# Side-chain changes in a minibinder against a DUF4878 protein

The starting design was an 89-residue helical minibinder that rested its third and fourth helices against a DUF4878 domain-containing protein from *Hufsiella ginkgonis*. All structures and binding effects described here were computed, not measured.

Target: MKTLKITFLVACAMFTALFTQAGTIKTANDKLSMDYAIVAYVDAFSHGKNENLASVLDKDAKMTVQRGKSILTYNKANILQIAKYTEGTEQNCKTSYSVIENLPGQVIVKVNLDYEKFSQVNYVTMLQTDKGWKITNVSSVYN

Starting design: MKKEDIMELIEEFLEMLKKAKKDYPEQIKEVEEFLEENKDTSLEELFENFDELVDDLQGQAEDDEELKNIAVFLYAILRKAAAAVNAEN

The predicted pose of the binder on its target:
Amino acid sequence: MKTLKITFLVACAMFTALFTQAGTIKTANDKLSMDYAIVAYVDAFSHGKNENLASVLDKDAKMTVQRGKSILTYNKANILQIAKYTEGTEQNCKTSYSVIENLPGQVIVKVNLDYEKFSQVNYVTMLQTDKGWKITNVSSVYN
Amino acid sequence: MKKEDIMELIEEFLEMLKKAKKDYPEQIKEVEEFLEENKDTSLEELFENFDELVDDLQGQAEDDEELKNIAVFLYAILRKAAAAVNAEN
């Protein structure tokens, strides 16, 4: 007999409201920044807000998702299609992120999407280019 | 989003498999059986069973580009289902 444990999680709604207000990028030069790129990623994958995602993905961006026994690698077109299919879908998870590597021209940001019974951890690699900071790789793992 | 909406999206995925250039009879059968088995399950039960289905189908897609591209929609459905379960809690 399967027994499920249901754990109450803090709703992402409070985090979303605070981050949306505080995280707004207000100048055109900010579109080249690390902050703009990671906010565009979080907007797309936590909140279903996709308008800035394409501009922050490198043309050769890859997203590798590890779930259970499977590992699939998605190219930029696939990443954008996932985001398109989930447009408008608020994930209602606890979203947090932190910089875990900060080197000249390269940043890795750990983005946590914490659901009630599992987490998705996303390692977002960004490189500095002539056209601003671009996401070149996302490694996603379900826990 | 309600369980019925998620089931409708899974039916849409099934139609993509049926219209594919390659034949996917085992995958079609697996999805058809999934839909029948989950007619009366709760949203949370549906999500748990769907998570297993997604893992199985994605494993089959690792060496199959057409199936991988169709499975993009499957992964998006999983993310919508996860959001729906979390909204109930």

Binder helix 3 made a largely polar contact, with D51, V54 and Q58 gathered around target R67, and D55 hydrogen-bonded to target K69 and S70. On helix 4, V72 nestled among target Y74, N78, Q81, I82 and Y85, Y75 met target I82 and Y142, and R79 hydrogen-bonded to the backbone of target F45.

Each step applied several changes to the binder together and was compared with the incumbent, the best design up to that point.

## 1. E48Q, D55S and R79K

Together, E48Q, D55S and R79K were predicted to destabilize the complex severely. The short S55 gave up the hydrogen bonds to target K69 and S70. K79 found target Q120 but lost the bond to the target F45 backbone, perhaps because an amine reaches differently from a guanidinium group. Position 48 had no steady contact in either form.

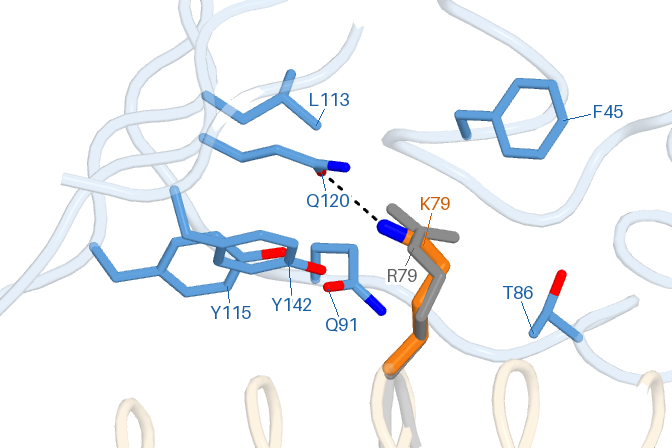
R79K near target F45, T86 and Q120, with the old side chain gray, the new one orange and target residues blue. Dashes in these pictures mark polar contacts in a single prediction; some don't hold up in repeat predictions, and the text doesn't count them.

## 2. D51S, Q58V and A82R

The modelled interface deteriorated with D51S, Q58V and A82R. S51 lost the salt bridge to target R67, although D55 formed one instead. V58 still packed against target L72 but could not hydrogen-bond to target R67 or Y74. R82 gained a bond to target Q120 while bringing positive charge close to R67, a plausible source of repulsion.

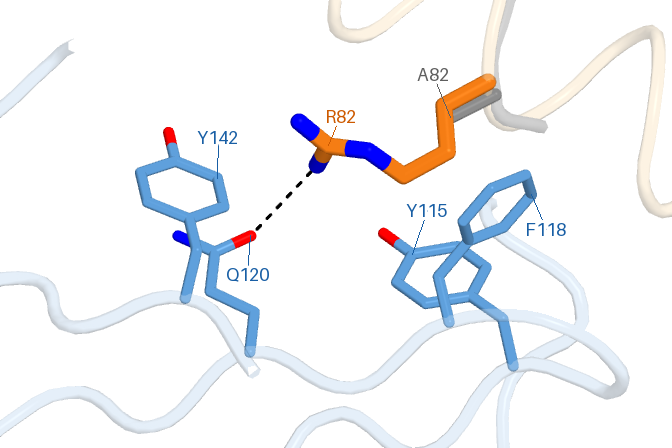
A82R beside target Y115, F118 and Q120.

## 3. E62S, K68I and L78W

E62S, K68I and L78W were predicted to be beneficial, and this design became the incumbent. Leucine 78 had reached only target R67, whereas tryptophan also covered target F118 and Y142. A broad indole suits a patch of aromatic rings and arginine, making it the likeliest contributor. S62 dropped a hydrogen bond to the target I71 backbone, and both it and I68 only grazed target L72.

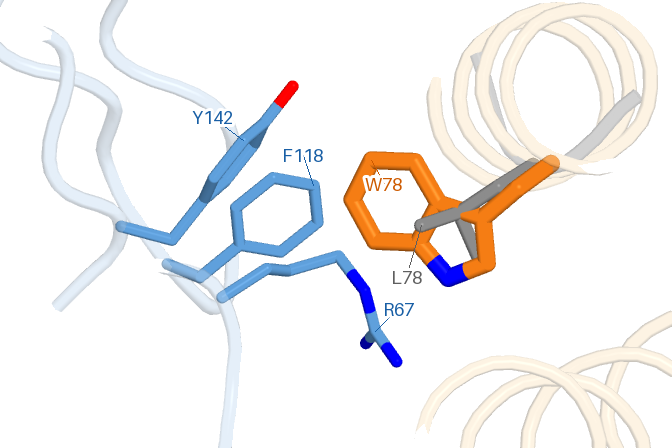
L78W among target R67, F118 and Y142.

## 4. S62F, N69L and A83H

Introducing S62F, N69L and A83H was expected to hurt badly, and no reliable binding arrangement emerged. Leucine could not supply the hydrogen bond from N69 to target N78. Histidine may have been too bulky where A83 had lain against target Q91, but without a dependable structure the cause remained open.

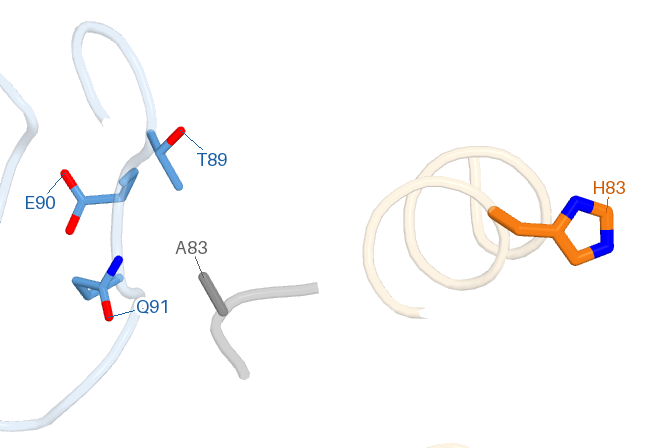
A83H laid onto the earlier design's pose, near target T89, E90 and Q91.

## 5. Y75F, R79A and K80E

Y75F, R79A and K80E were predicted to diminish binding sharply, leaving the binder's placement uncertain. The changes removed the hydroxyl that had bonded to target Q120 and Y142, stripped away the arginine that reached target F45, and reversed the charge beside target T89. The combined loss of polar anchors probably mattered.

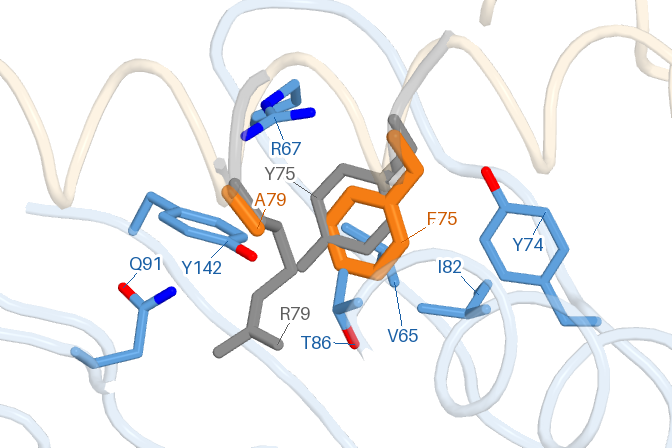
Y75F and R79A with target I82, T86, Q91 and Y142.

## 6. Q58R, V72K and F73S

With Q58R, V72K and F73S, the complex was predicted to be greatly destabilized and could not be modelled with confidence. In the incumbent's geometry, R58 would have faced the like charge of target R67, and K72 would have brought a charge into a largely hydrophobic site. S73 lacked the ring that had rested on target Y85.

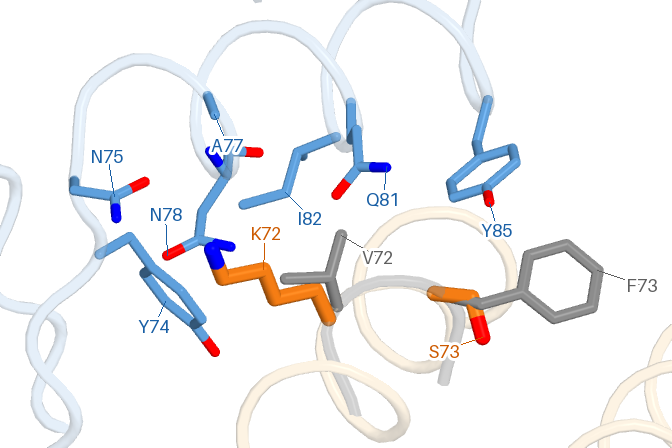
V72K and F73S laid onto the earlier design's pose, near target Y74, I82 and Y85.

## 7. V54I, Q58P and V72L

The combination of V54I, Q58P and V72L was predicted to be strongly deleterious. I54 and L72 kept their predecessors' partners, but P58 lost its hold on target R67 and L72. Proline also lacks the amide hydrogen that a helix needs, so distortion of helix 3 may explain why nearby D55 lost its bond to the target K69 backbone.

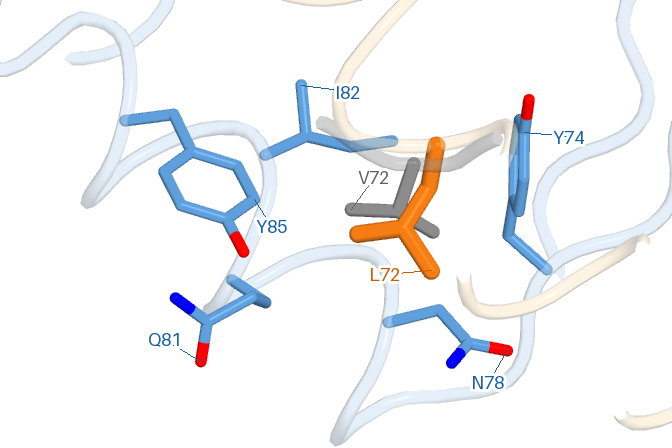
V72L among target Y74, N78, Q81, I82 and Y85.

## 8. D51S, D56I and S62E

D51S, D56I and S62E were predicted to be neutral, so the incumbent stayed. S51 gave up its salt bridge and backbone bond to target R67, while D55 and Q58 packed against that arginine and Q58 bonded to the target V65 backbone instead. This rearrangement may have compensated. I56 made no lasting contact, and E62 merely brushed target L72.

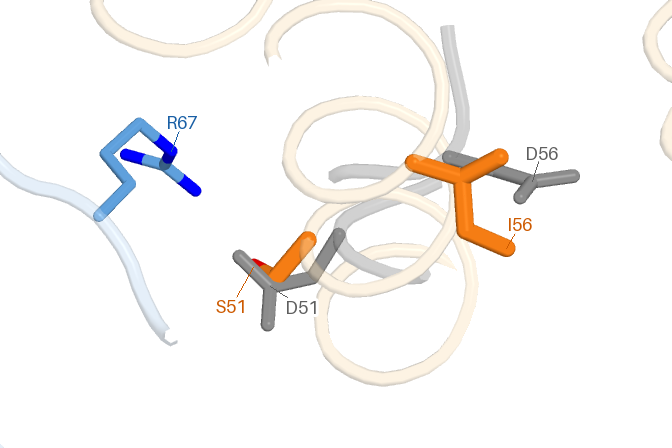
D51S and D56I, shown with target R67.

## 9. I68K, V72I and A82G

I68K, V72I and A82G were predicted to stabilize the complex, and all were carried forward in a new incumbent. The restored K68 bonded to the backbone of target T73 and packed against target Y74, where isoleucine had hardly reached the target. I72 kept valine's partners and perhaps filled the site more fully while retaining its branched shape. G82 gave up packing against target F118, and Y75 gained contact with target R67. No single change could be credited.

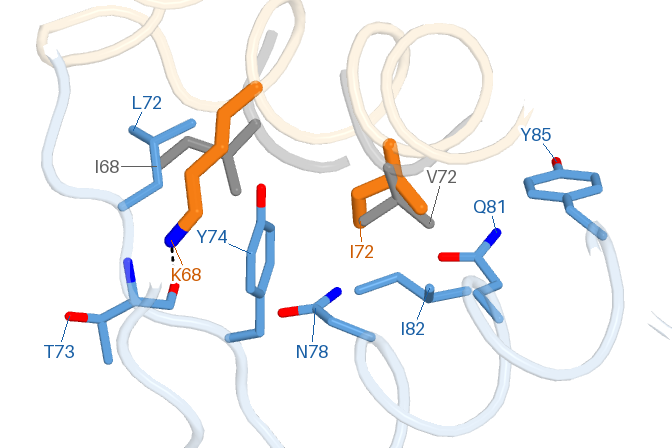
V72I and I68K beside target T73, Y74, I82 and Y85.

## 10. D55S, A87P and N89Q

D55S, A87P and N89Q were expected to hurt. In the incumbent, D55 formed a salt bridge with target R67 and bonded to the target K69 backbone; serine offered only an uncharged hydrogen bond to R67. Q89 left target E116, and N86 lost its bond to the target N92 backbone, possibly because P87 disturbed the end of the helix.

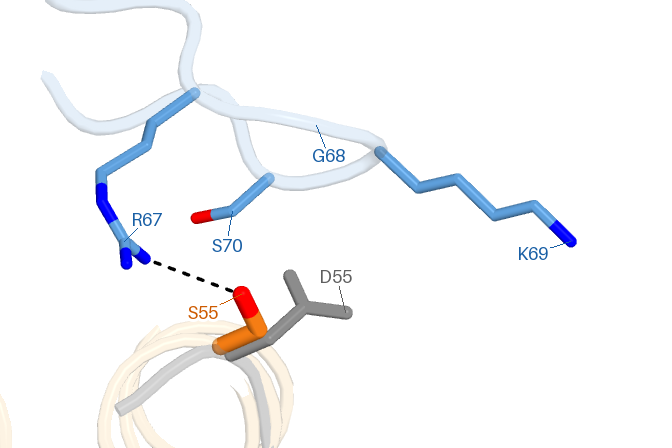
D55S beside target R67, K69 and S70.

## 11. D55S, A83S and A87V

Binding was predicted to diminish with D55S, A83S and A87V. S55 again traded the salt bridge with target R67 for a hydrogen bond. S83 bonded to the target N92 backbone, but N86 lost its own bond there, so the new contact looked more like an exchange than a gain. V87, like alanine, scarcely met N92.

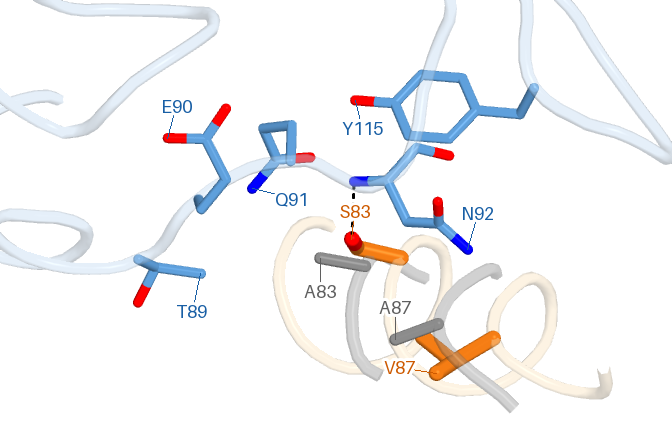
A83S and A87V near target E90, Q91 and N92.

## 12. F47M, D55E and R79Q

F47M, D55E and R79Q were predicted to be highly deleterious, and the binder found no convincing position. M47 removed the ring that had met target F118, and E55 kept its charge on a longer arm. Q79 was neutral and possibly too short to reach the target F45 backbone. Their separate effects could not be resolved.

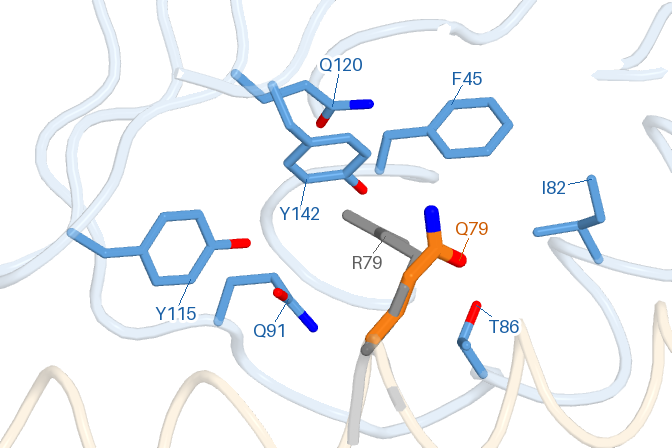
R79Q laid onto the earlier design's pose, near target F45, Q91 and Q120.

## 13. V54F, D55L and N89D

After V54F, D55L and N89D, the modelled interface deteriorated markedly. L55 packed against target R67 but could form neither the salt bridge nor the bond to target K69. F54, despite its size, made less contact with R67 than valine had. D89 placed a negative charge near target E116, probably adding repulsion.

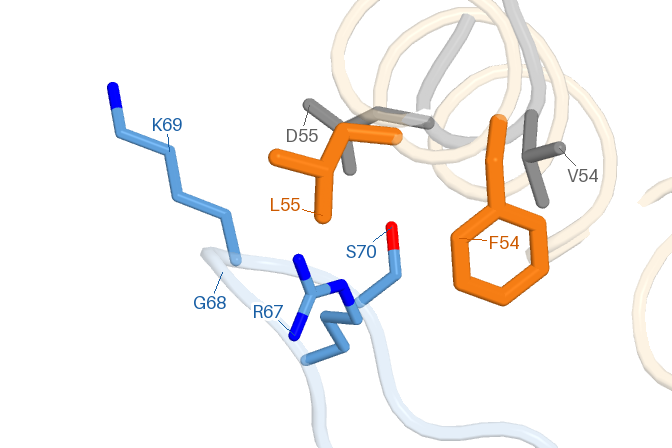
D55L and V54F beside target R67, G68 and K69.

## 14. D55S, K80R and A83S

D55S, K80R and A83S were predicted to destabilize the complex. R80 reproduced lysine's contacts with target T86 and T89. S83 bonded to the backbone of target E90 and N92, while N86 rearranged and lost its bond to target E116. S55 lacked the salt bridge to target R67, and its presence in steps 10 and 11 as well made it the common suspect.

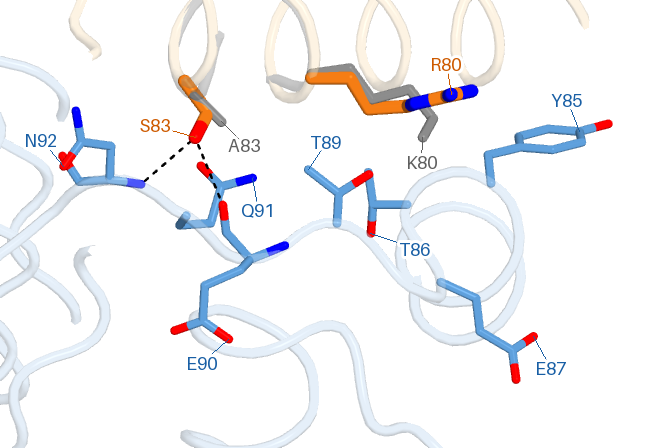
K80R and A83S near target T86, T89, E90 and N92.

## 15. D55K, K68Q and F73L

The changes D55K, K68Q and F73L were expected to hurt considerably. K55 replaced the acidic partner of target R67 with a like charge, and V54 and the D51 backbone also lost contact with that arginine. Q68 no longer held target T73 or Y74. L73 still packed against target Y85, which pointed suspicion toward the other changes.

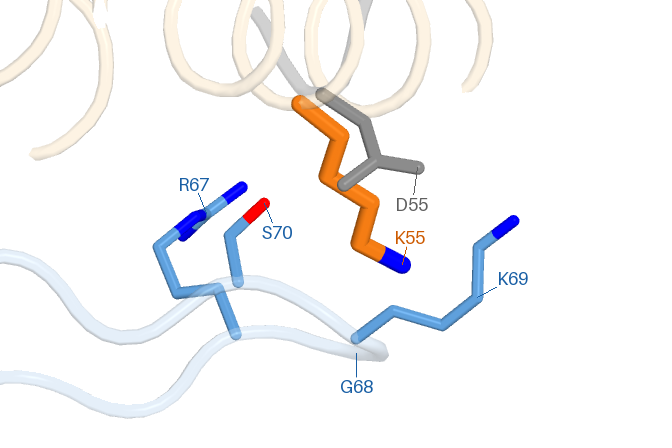
D55K beside target R67, K69 and S70.

## 16. E11K, S42D and Q58M

A large loss of binding was predicted for E11K, S42D and Q58M. Positions 11 and 42 had no steady target contact before or after. M58 packed against target R67 and L72 but lost glutamine's hydrogen bond to R67, and D55 released the target K69 backbone. Packing apparently did not replace the amide, although the distant changes might have affected the binder's fold.

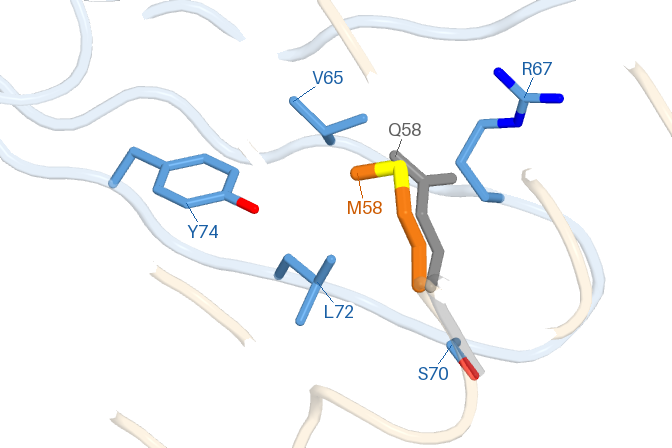
Q58M near target R67, L72 and Y74.

## 17. M16L, Q58E and Y75V

M16L, Q58E and Y75V were predicted to destabilize the complex substantially. E58 gained a salt bridge with target R67, but V75 lost all of tyrosine's contacts: the packing against target R67, I82 and Y142, and the hydrogen bond to Y142. Removing that central ring probably outweighed any benefit from the charge pair. L16 lost only a glancing contact with target Y85.

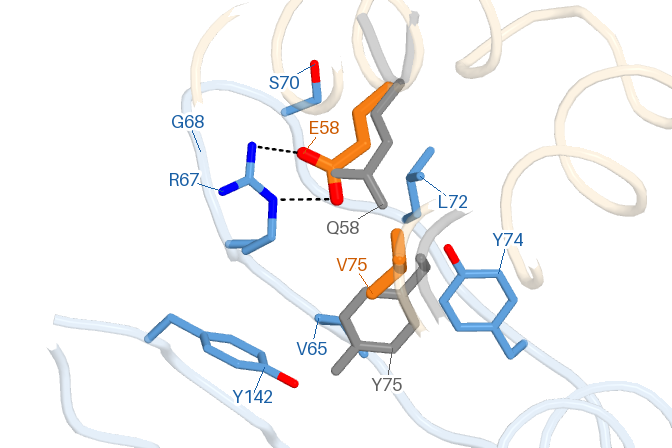
Q58E and Y75V with target R67, L72, Y74 and Y142.

## 18. V54T, W78Y and R79H

The modelled interface deteriorated greatly with V54T, W78Y and R79H. T54 and Y78 kept the same partners, though tyrosine offered a smaller surface than tryptophan. H79 left the target F45 backbone for target Y115, F118 and Y142, bonding to Y142 as Y75 lost its own bond there. These new contacts may have displaced more useful ones.

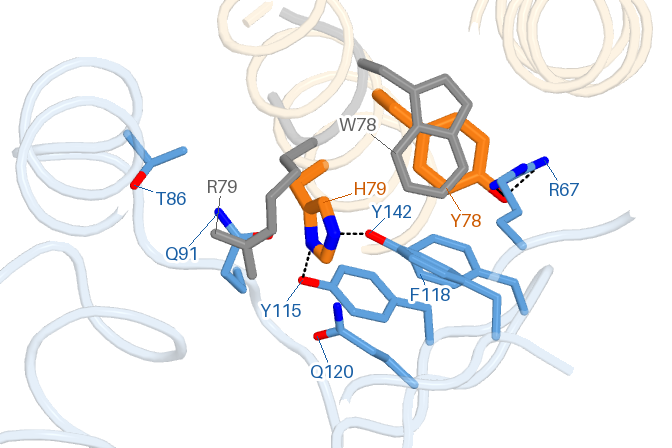
R79H and W78Y among target R67, Y115, F118 and Y142.

## What the target wants from a binder

The best design came from step 9 and carried E62S, V72I, L78W and A82G, with K68 back to its original identity. Its interface was modelled with confidence, and it was predicted to bind far better than the starting design.

Final design: MKKEDIMELIEEFLEMLKKAKKDYPEQIKEVEEFLEENKDTSLEELFENFDELVDDLQGQASDDEELKNIAIFLYAIWRKAGAAVNAEN

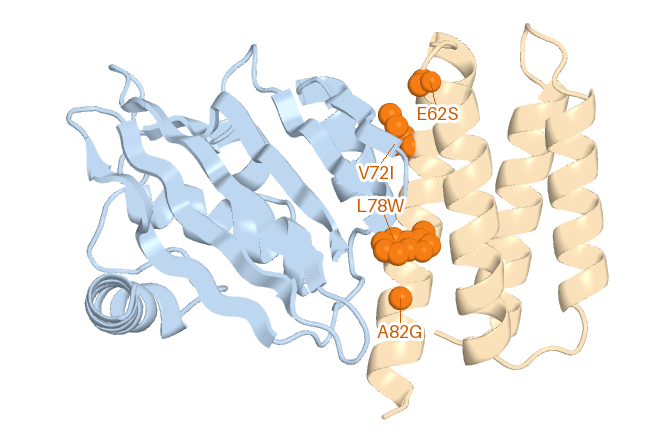
The final complex, with the target pale blue, the binder pale orange and side chains that differ from the start as orange spheres.

Because changes came in groups, preferences at individual positions are inferences. Around target R67, the predictions favor aspartate at binder position 55, valine at 54 and glutamine at 58; every design that replaced D55 or Q58 fared worse. D51 also paired with this arginine but seemed more dispensable.

On helix 4, they favor a branched hydrophobic residue, preferably isoleucine, at 72 against target Y74, I82 and Y85, and tyrosine at 75 to pack and hydrogen-bond with target Y142. Tryptophan suits position 78, spanning target R67, F118 and Y142. Position 79 appears to need arginine to reach the target F45 backbone, since lysine, alanine, glutamine and histidine all accompanied large predicted losses. K68 and small residues at 82 and 83 complete the favored surface.

The predictions argue against positive charge near target R67, negative charge near target E116, a charge at binder position 72, proline within the contact helices, and trading established polar contacts for packing alone.